At the center of this site is a glutamate on a target helix, met by side chains from both chains of an antibody Fv. The target is a PemK/MazF family toxin from a type II toxin-antitoxin system of Neglectibacter timonensis.

Here is the target: MIDVTIQTGDMYWCDLGAGGDSDKIRKMRPVIVVKCEQNSTLAHVVPLTGNPHKPRNLRHITIMGYGLHKPSTTLIEQVCLVEKASLNGRIGSIRGTEELEQILTCLAQYFSPDAA

Here is the starting antibody: VH: DVQLQESGPSLVKPSQTLSLTCSVTGDSVSDELWSWIRKFPGNRLEYMGYVNPAGSTYYNPSLKSRISITRDTSKNQYYLDLNSVTTEDTATYYCANLPNGYWGQGTLVTVSA VL: DIVLTQSPATLSVTPGNSVSLSCRASQSIEQNLHWYQQKSHESPRLLIKAANTLMSGIPSRFSGSGSGTDFTLSINSVETEDFGMYFCQQVLSKPYTFGGGTKLEIK

Folding the sequences together gives this model.
Amino acid sequence: MIDVTIQTGDMYWCDLGAGGDSDKIRKMRPVIVVKCEQNSTLAHVVPLTGNPHKPRNLRHITIMGYGLHKPSTTLIEQVCLVEKASLNGRIGSIRGTEELEQILTCLAQYFSPDAA
Amino acid sequence: DVQLQESGPSLVKPSQTLSLTCSVTGDSVSDELWSWIRKFPGNRLEYMGYVNPAGSTYYNPSLKSRISITRDTSKNQYYLDLNSVTTEDTATYYCANLPNGYWGQGTLVTVSA
Amino acid sequence: DIVLTQSPATLSVTPGNSVSLSCRASQSIEQNLHWYQQKSHESPRLLIKAANTLMSGIPSRFSGSGSGTDFTLSINSVETEDFGMYFCQQVLSKPYTFGGGTKLEIK
Repeated sequence: MIDVTIQTGDMYWCDLGAGGDSDKIRKMRPVIVVKCEQNSTLAHVVPLTGNPHKPRNLRHITIMGYGLHKPSTTLIEQVCLVEKASLNGRIGSIRGTEELEQILTCLAQYFSPDAA
Repeated sequence: DVQLQESGPSLVKPSQTLSLTCSVTGDSVSDELWSWIRKFPGNRLEYMGYVNPAGSTYYNPSLKSRISITRDTSKNQYYLDLNSVTTEDTATYYCANLPNGYWGQGTLVTVSA
Repeated sequence: DIVLTQSPATLSVTPGNSVSLSCRASQSIEQNLHWYQQKSHESPRLLIKAANTLMSGIPSRFSGSGSGTDFTLSINSVETEDFGMYFCQQVLSKPYTFGGGTKLEIK
């Protein structure tokens, strides 16, 4: 029971299925858990990429270390819902960090233009 | 190429408000999380708080009733106000962006009658 | 608050020798620890992020190791520009806290 709990800020390899190519085996990519409830099989995650293409008017945050092999940039606009069972292989965690605070703030702003 | 510079008075009397400005160049104050840290005589560092990209703040509970961090995005500056200072608030004050390791040069503020 | 204890408080070394600086946390902080160097009249300089990630522009003679509660900053073949104060900082739990520092000085 101890240490199997998925928490906001934890990073995992996640099996994110291919978007439109049915012949391709699903890709594993790093994700950050941004919302997760104990009584659900689901979690909201933000994917990470080593090859960032910065959209206009959107702040991507780059994370270094914490178990990541290379600098990895958050794609907050691609936040998605996954099964917790798709979270495979814990990478590490940015729980408590200013990086996580910045990611969650930017994510909230992305959905709420009038946030105070 | 991101630079932070503290400015403000070097001497403040007890019971007054200590007010400092951090001027940021090379990045936008509205895009990052910006912190204040102070270093006391004797090399003790204390994290004071931050303002995040949404303008929301965090304050160290040890300072919560006395501290305010604000920003002015049009001037690309953020500010520290520390109320009701005592001689124990004498320290070098730094502005910083901790995730990227950017620090200002620091400004010594002495609180003395 | 999470307490970080650095040892030794002062470390005297002859240039060319190697040293290790210790930082111990009062509870597990996983890898959420940074190392800083601060020379006289300068601001802190981030050396190592997240226990073991060397920042760009920092000489490779610096390295970090550890996780949980025990952390080490190592400097291989100390150079004269390395003398100064070294601080660790935890970034797991607010308020973030710093160690009391280790002064690295010429022997």

Our glutamate is Glu98. Antibody residues are labelled heavy or light and numbered sequentially along each chain; the other residues belong to the target. We compare each variant with the parent sequence, the best design so far. Every structure and binding verdict you will meet is predicted, and none is measured.

## Heavy 52 and 99

We first flag heavy N52S with heavy P99H, probably far looser than the parent sequence. Heavy Asn52 hydrogen-bonds to Glu101 and Thr105, while heavy Pro99 rests against Glu98 and Glu99. Serine may fall short, or histidine may crowd the helix, but the variant has no reliable placement to tell us which.

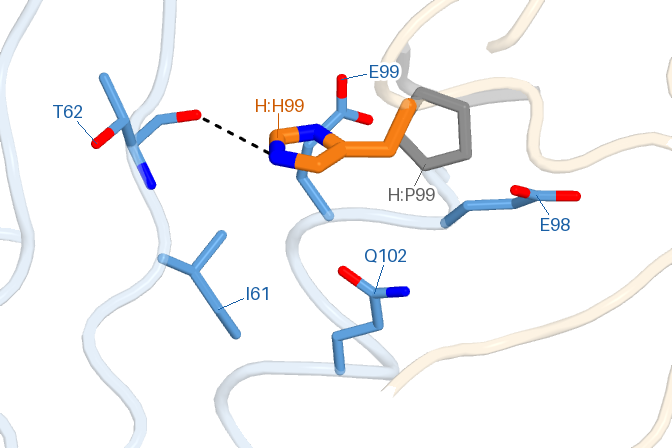
Heavy P99H near Glu98, Glu99 and Gln102, with the old side chain gray, the new one orange and target residues blue. These views use one predicted model apiece and draw its polar contacts as dashes; the description keeps to bonds found in a majority of the models.

## Light 32 and 96

After light N32R and light Y96E, predicted affinity is much lower, and the model cannot settle on a complex. Light Asn32 normally bonds to the Arg95 backbone, and light Tyr96 to the backbone of Gly96 and Glu98. Each replacement brings a charge near a like charge, so repulsion is plausible for either.

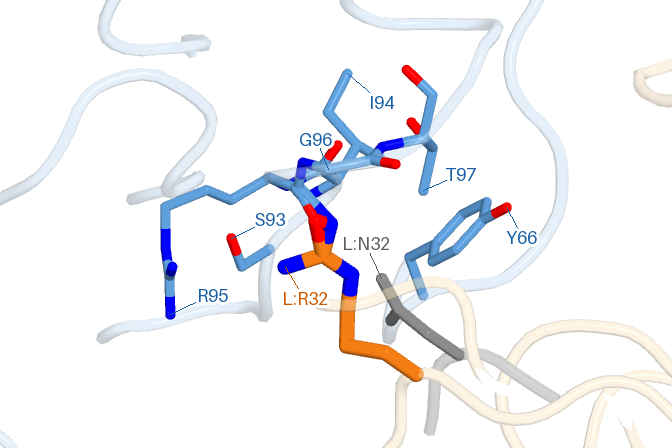
Light N32R beside Tyr66, Arg95 and Thr97.

## Heavy 52 and light 96

On this prediction, heavy N52G with light Y96F would make binding far weaker. Glycine removes the amide serving Glu101 and Thr105, and phenylalanine keeps the ring but lacks the hydroxyl. Lost hydrogen bonds could explain why no dependable complex emerges, though we cannot divide the blame.

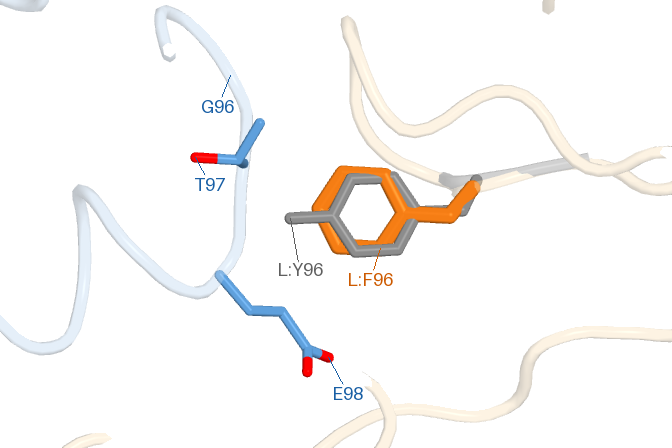
Light Y96F, overlaid on the earlier pose, beside Gly96, Thr97 and Glu98.

## Heavy 33 and light 50

Heavy L33G with light A50V probably binds much more loosely. Heavy Leu33 covers Glu98 and Glu101, and light Ala50 lies against Gly65 and Tyr66. With the placement uncertain, we can only suspect a cavity at the first position or crowding at the second.

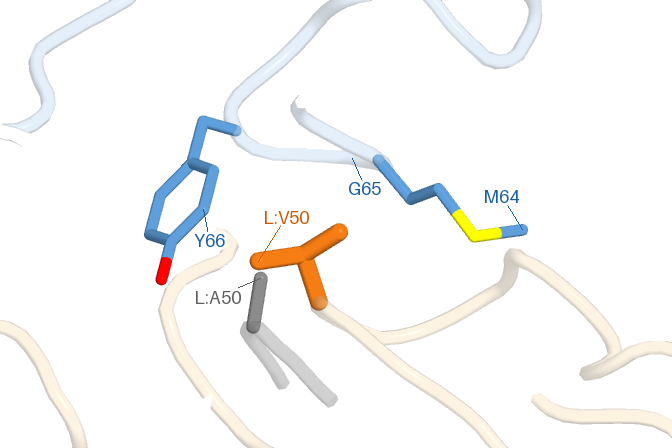
Light A50V beside Met64, Gly65 and Tyr66.

## Light 30 and 91

After light E30H and light V91G, computed affinity drops sharply. Histidine gives up the negative charge that pairs light Glu30 with Arg90 and Arg95, and glycine removes light Val91's packing against Thr97. Either loss might matter, and there is no trustworthy complex to inspect.

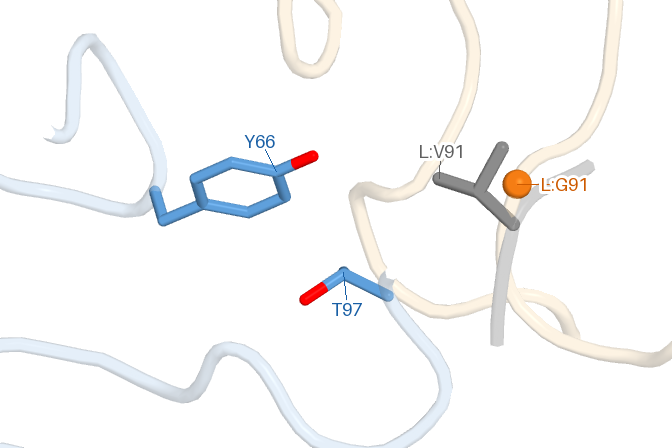
Light V91G near Tyr66 and Thr97.

## Heavy 50

Heavy Y50Q alone would, on this prediction, weaken binding greatly. Heavy Tyr50 both leans on Glu101 and hydrogen-bonds to it. Glutamine can still donate a hydrogen bond, but in this background it apparently cannot stand in for tyrosine, and the antibody finds no clear position.

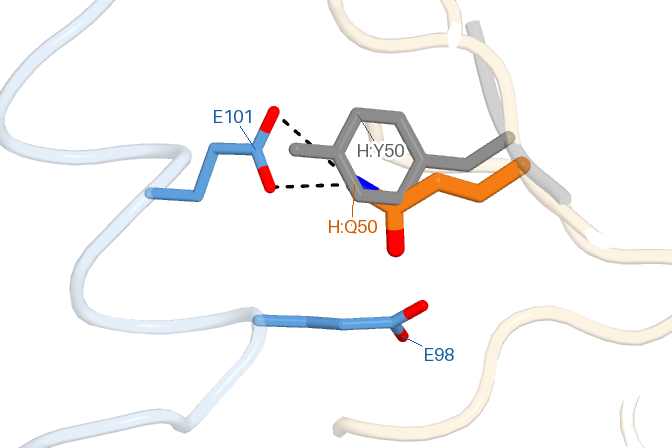
Heavy Y50Q beside Glu98 and Glu101.

## Heavy 33

Next we flag heavy L33M, probably tighter than the parent sequence. Methionine keeps leucine's contacts with Glu98 and Glu101 and also reaches Gln102. Its longer, flexible chain seems to fit the helix surface better. Elsewhere, heavy Tyr50 gains packing on Glu98 and light Lys49 on Tyr66, while heavy Glu32 loses its packing on Arg59. We carry this change forward.

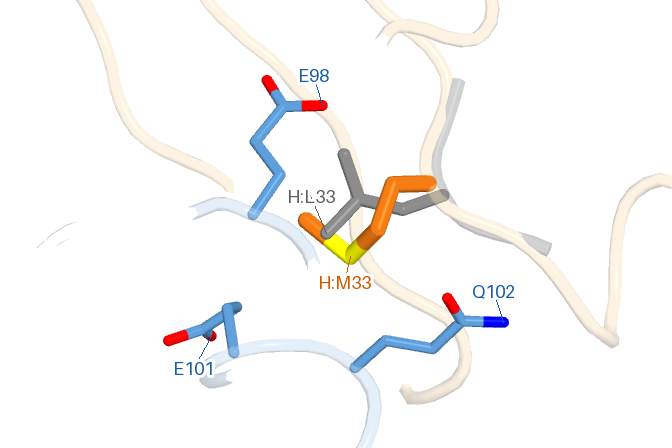
Heavy L33M against Glu98, Glu101 and Gln102.

## Heavy 50 and light 32

After heavy Y50Q and light N32Q, predicted affinity is higher, and both join the parent sequence. Heavy Gln50 gives up tyrosine's packing but keeps a hydrogen bond to Glu101. Light Gln32, longer than asparagine, retains Tyr66 and the Arg95 backbone while adding packing on Thr97 and a bond to the Ser93 backbone.

Light Lys94 also gains a salt bridge with Glu101, although heavy Asn52 loses Thr105, light Glu30 loses Arg90, and light Val91 loses Thr97. Remember that heavy Y50Q fares badly in the starting design. Its effect seems to depend on context, perhaps on heavy Met33 or light Gln32.

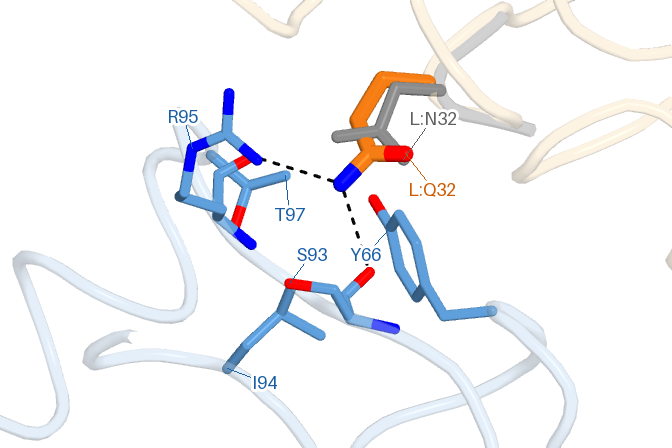
Light N32Q among Tyr66, Ser93, Arg95 and Thr97.

## Light 96

On this prediction, light Y96L would make binding weaker. Leucine still touches Glu98 but cannot reproduce tyrosine's hydrogen bonds to the Gly96 and Glu98 backbone. Heavy Tyr47 loses its bond to Glu98 too. This single change suggests that packing alone is not enough here.

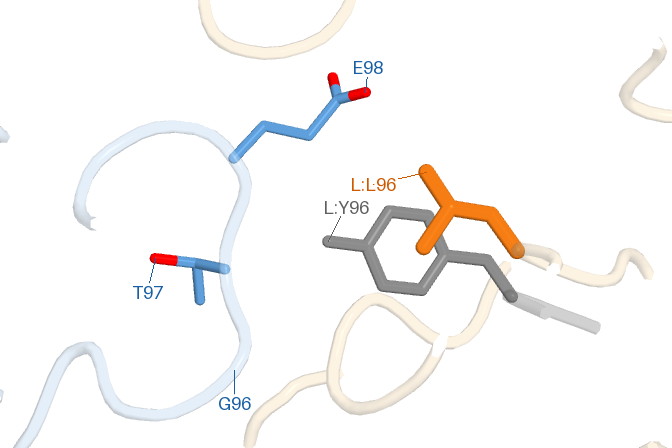
Light Y96L beside Gly96, Thr97 and Glu98.

## Heavy 53 and light 92

Heavy P53E with light L92E is probably far looser. Heavy Pro53 sits on Thr105, its backbone bonded to Gln109, and light Leu92 lies along Arg95. Both nonpolar contacts give way to charged groups that are costly to bury. That may be the trouble, but the complex is too uncertain to say.

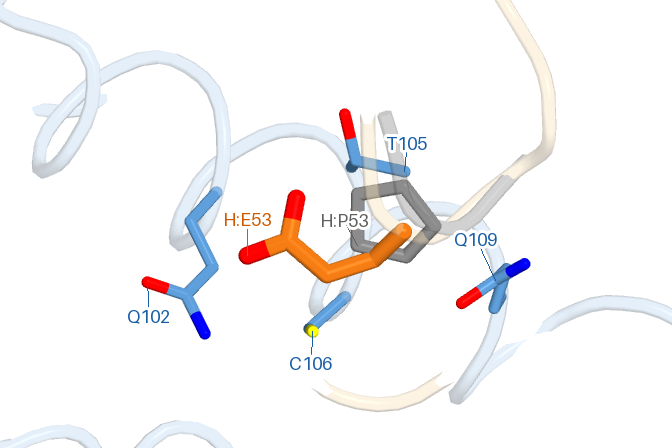
Heavy P53E, overlaid on the earlier pose, near Thr105 and Gln109.

## Heavy 35

After heavy S35D, modelled affinity is much lower. Heavy Ser35 hydrogen-bonds to Glu98, and aspartate replaces its small donor group with a negative charge. Repulsion between the acids is the likely reason that no convincing complex forms.

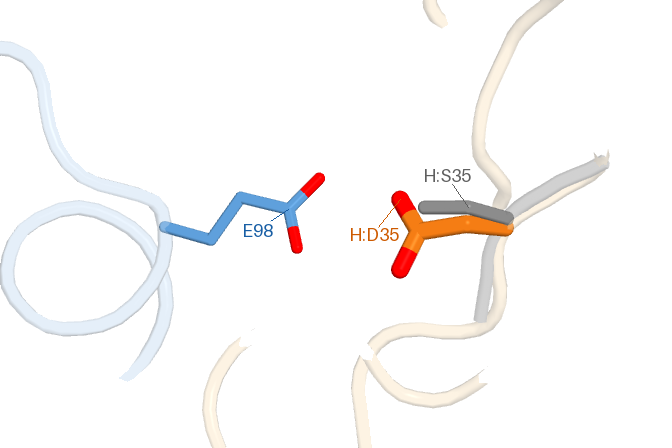
Heavy S35D, overlaid on the earlier pose, beside Glu98.

## Heavy 32 and light 31

Heavy E32L with light Q31L would, by prediction, strengthen binding. Heavy position 32 loses its hydrogen bond to Gln102, and the leucine only grazes that residue and Arg59. Light position 31 goes from brushing Tyr66 and Gly67 to packing against Tyr66, a natural partner for leucine.

Meanwhile, heavy Asp31 gains a salt bridge with Arg59, and light Lys49 leaves Tyr66. The new packing and the new bridge may both help, so neither change gets sole credit. Both enter the parent sequence.

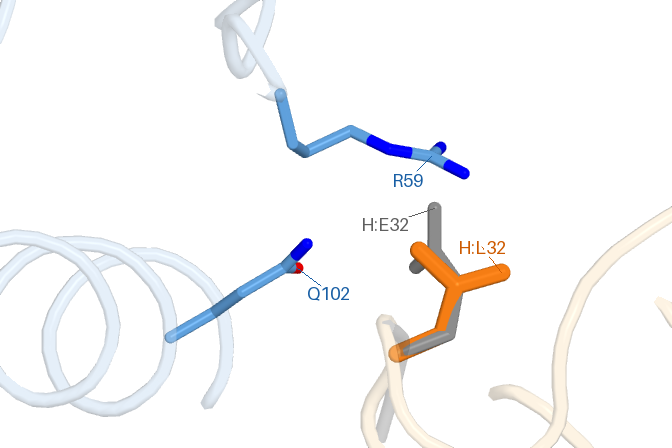
Heavy E32L near Arg59 and Gln102.

## Heavy 27 and light 49

We flag heavy D27L with light K49L as probably much looser. Heavy Asp27 forms a salt bridge with Arg59, and light Lys49, a framework residue, forms one with Glu99. Leucine can supply neither, which may explain why the model cannot place this variant reliably.

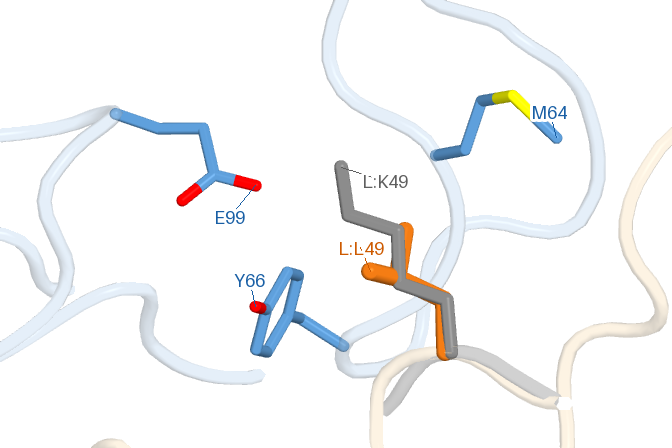
Light K49L, overlaid on the earlier pose, near Met64, Tyr66 and Glu99.

## Heavy 27 and light 31

After heavy D27K and light L31E, expected affinity falls steeply, with no well-defined complex. Lysine puts a positive charge where heavy Asp27 pairs with Arg59, while glutamate replaces the leucine against Tyr66. Charge repulsion and lost nonpolar packing are both candidates.

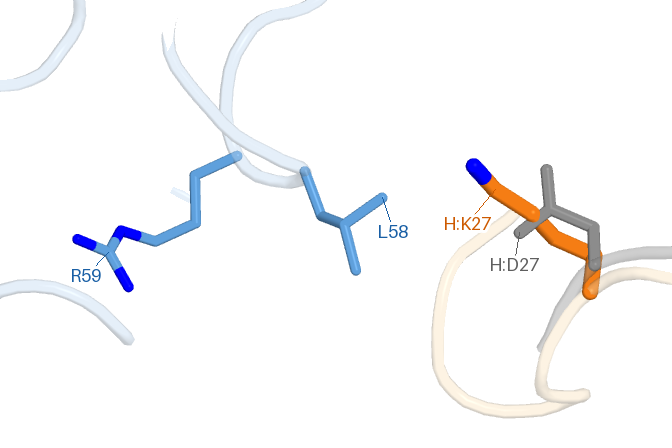
Heavy D27K near Leu58 and Arg59.

## Heavy 50 and light 32 again

On this prediction, heavy Q50H with light Q32L would make binding weaker. Heavy Gln50 by now only skims Glu98 and Glu101, whereas histidine hydrogen-bonds to both and packs against Glu101. Light Leu32 keeps Tyr66 but loses Thr97 and the bonds to the Ser93 and Arg95 backbone.

Light Glu30 regains Arg90, and light Lys49 regains Tyr66. Since the result is still worse, I would infer that the amide at light 32 matters more, though the changes are not separated.

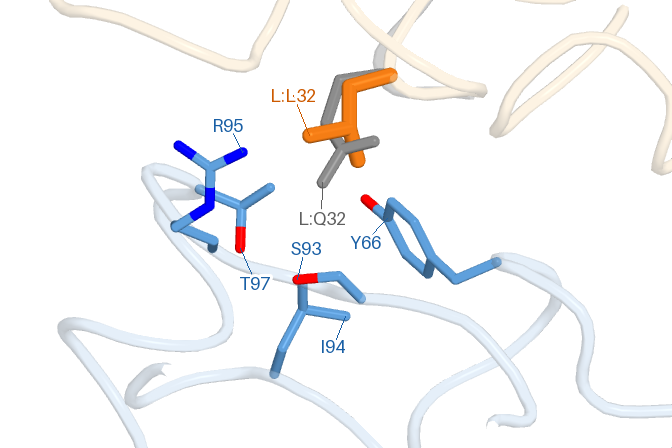
Light Q32L among Tyr66, Ser93, Arg95 and Thr97.

## Light 92

Light L92T is probably indistinguishable from the parent sequence in binding. Leucine packs along Arg95, while the shorter threonine makes only glancing contact with Arg95 and Gly96. Light Glu30 recovers Arg90 and light Lys49 recovers Tyr66, perhaps offsetting the loss. We keep leucine.

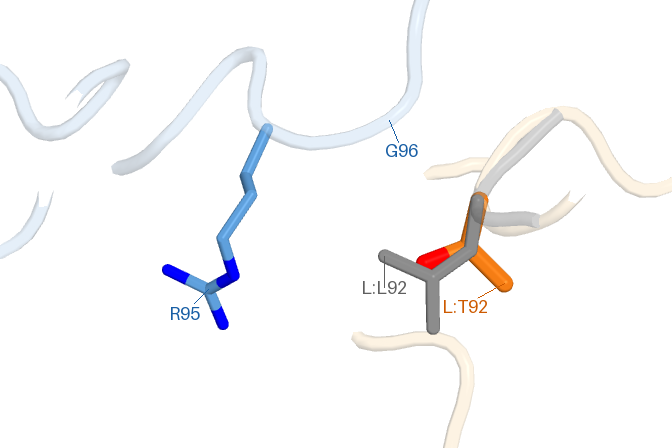
Light L92T beside Arg95 and Gly96.

## What the target wants

The best design carries heavy E32L, L33M and Y50Q with light Q31L and N32Q. Its interface is confidently modelled, and it is predicted to bind far better than the start.

Here is its sequence: VH: DVQLQESGPSLVKPSQTLSLTCSVTGDSVSDLMWSWIRKFPGNRLEYMGQVNPAGSTYYNPSLKSRISITRDTSKNQYYLDLNSVTTEDTATYYCANLPNGYWGQGTLVTVSA VL: DIVLTQSPATLSVTPGNSVSLSCRASQSIELQLHWYQQKSHESPRLLIKAANTLMSGIPSRFSGSGSGTDFTLSINSVETEDFGMYFCQQVLSKPYTFGGGTKLEIK

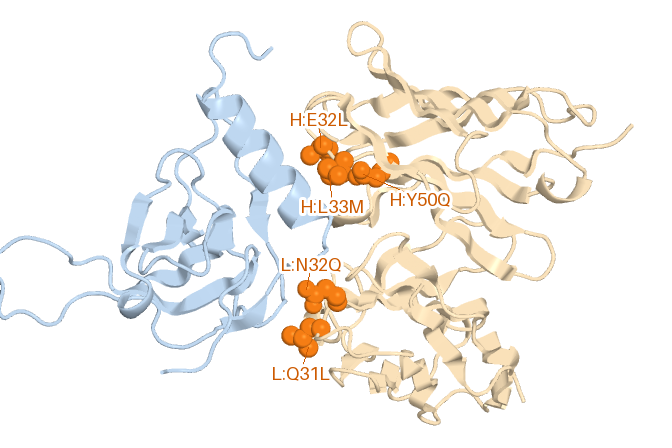
The final complex, with the target pale blue, the antibody pale orange and side chains that differ from the start as orange spheres.

The predictions favor neutral hydrogen-bond donors around Glu98: heavy Ser35 and Tyr47, with light Tyr96 reaching the backbone. They favor flexible, nonpolar heavy Met33 across the helix, and light Gln32 to bond with the Ser93 and Arg95 backbone. Heavy 50 depends on its surroundings.

With less certainty, since their contributions are not isolated, they favor heavy Asn52 at Glu101, heavy Pro53 and Pro99 against the helix, and light Leu31 and Ala50 at Tyr66. The same caution covers the charge pairs: heavy Asp27 and Asp31 with Arg59, light Glu30 with Arg95, light Lys49 with Glu99, and light Lys94 with Glu101. Light 92 tolerates threonine.

Above all, the predictions advise against placing an acid beside Glu98, or trading the side chains that bond to the target's backbone for purely nonpolar ones.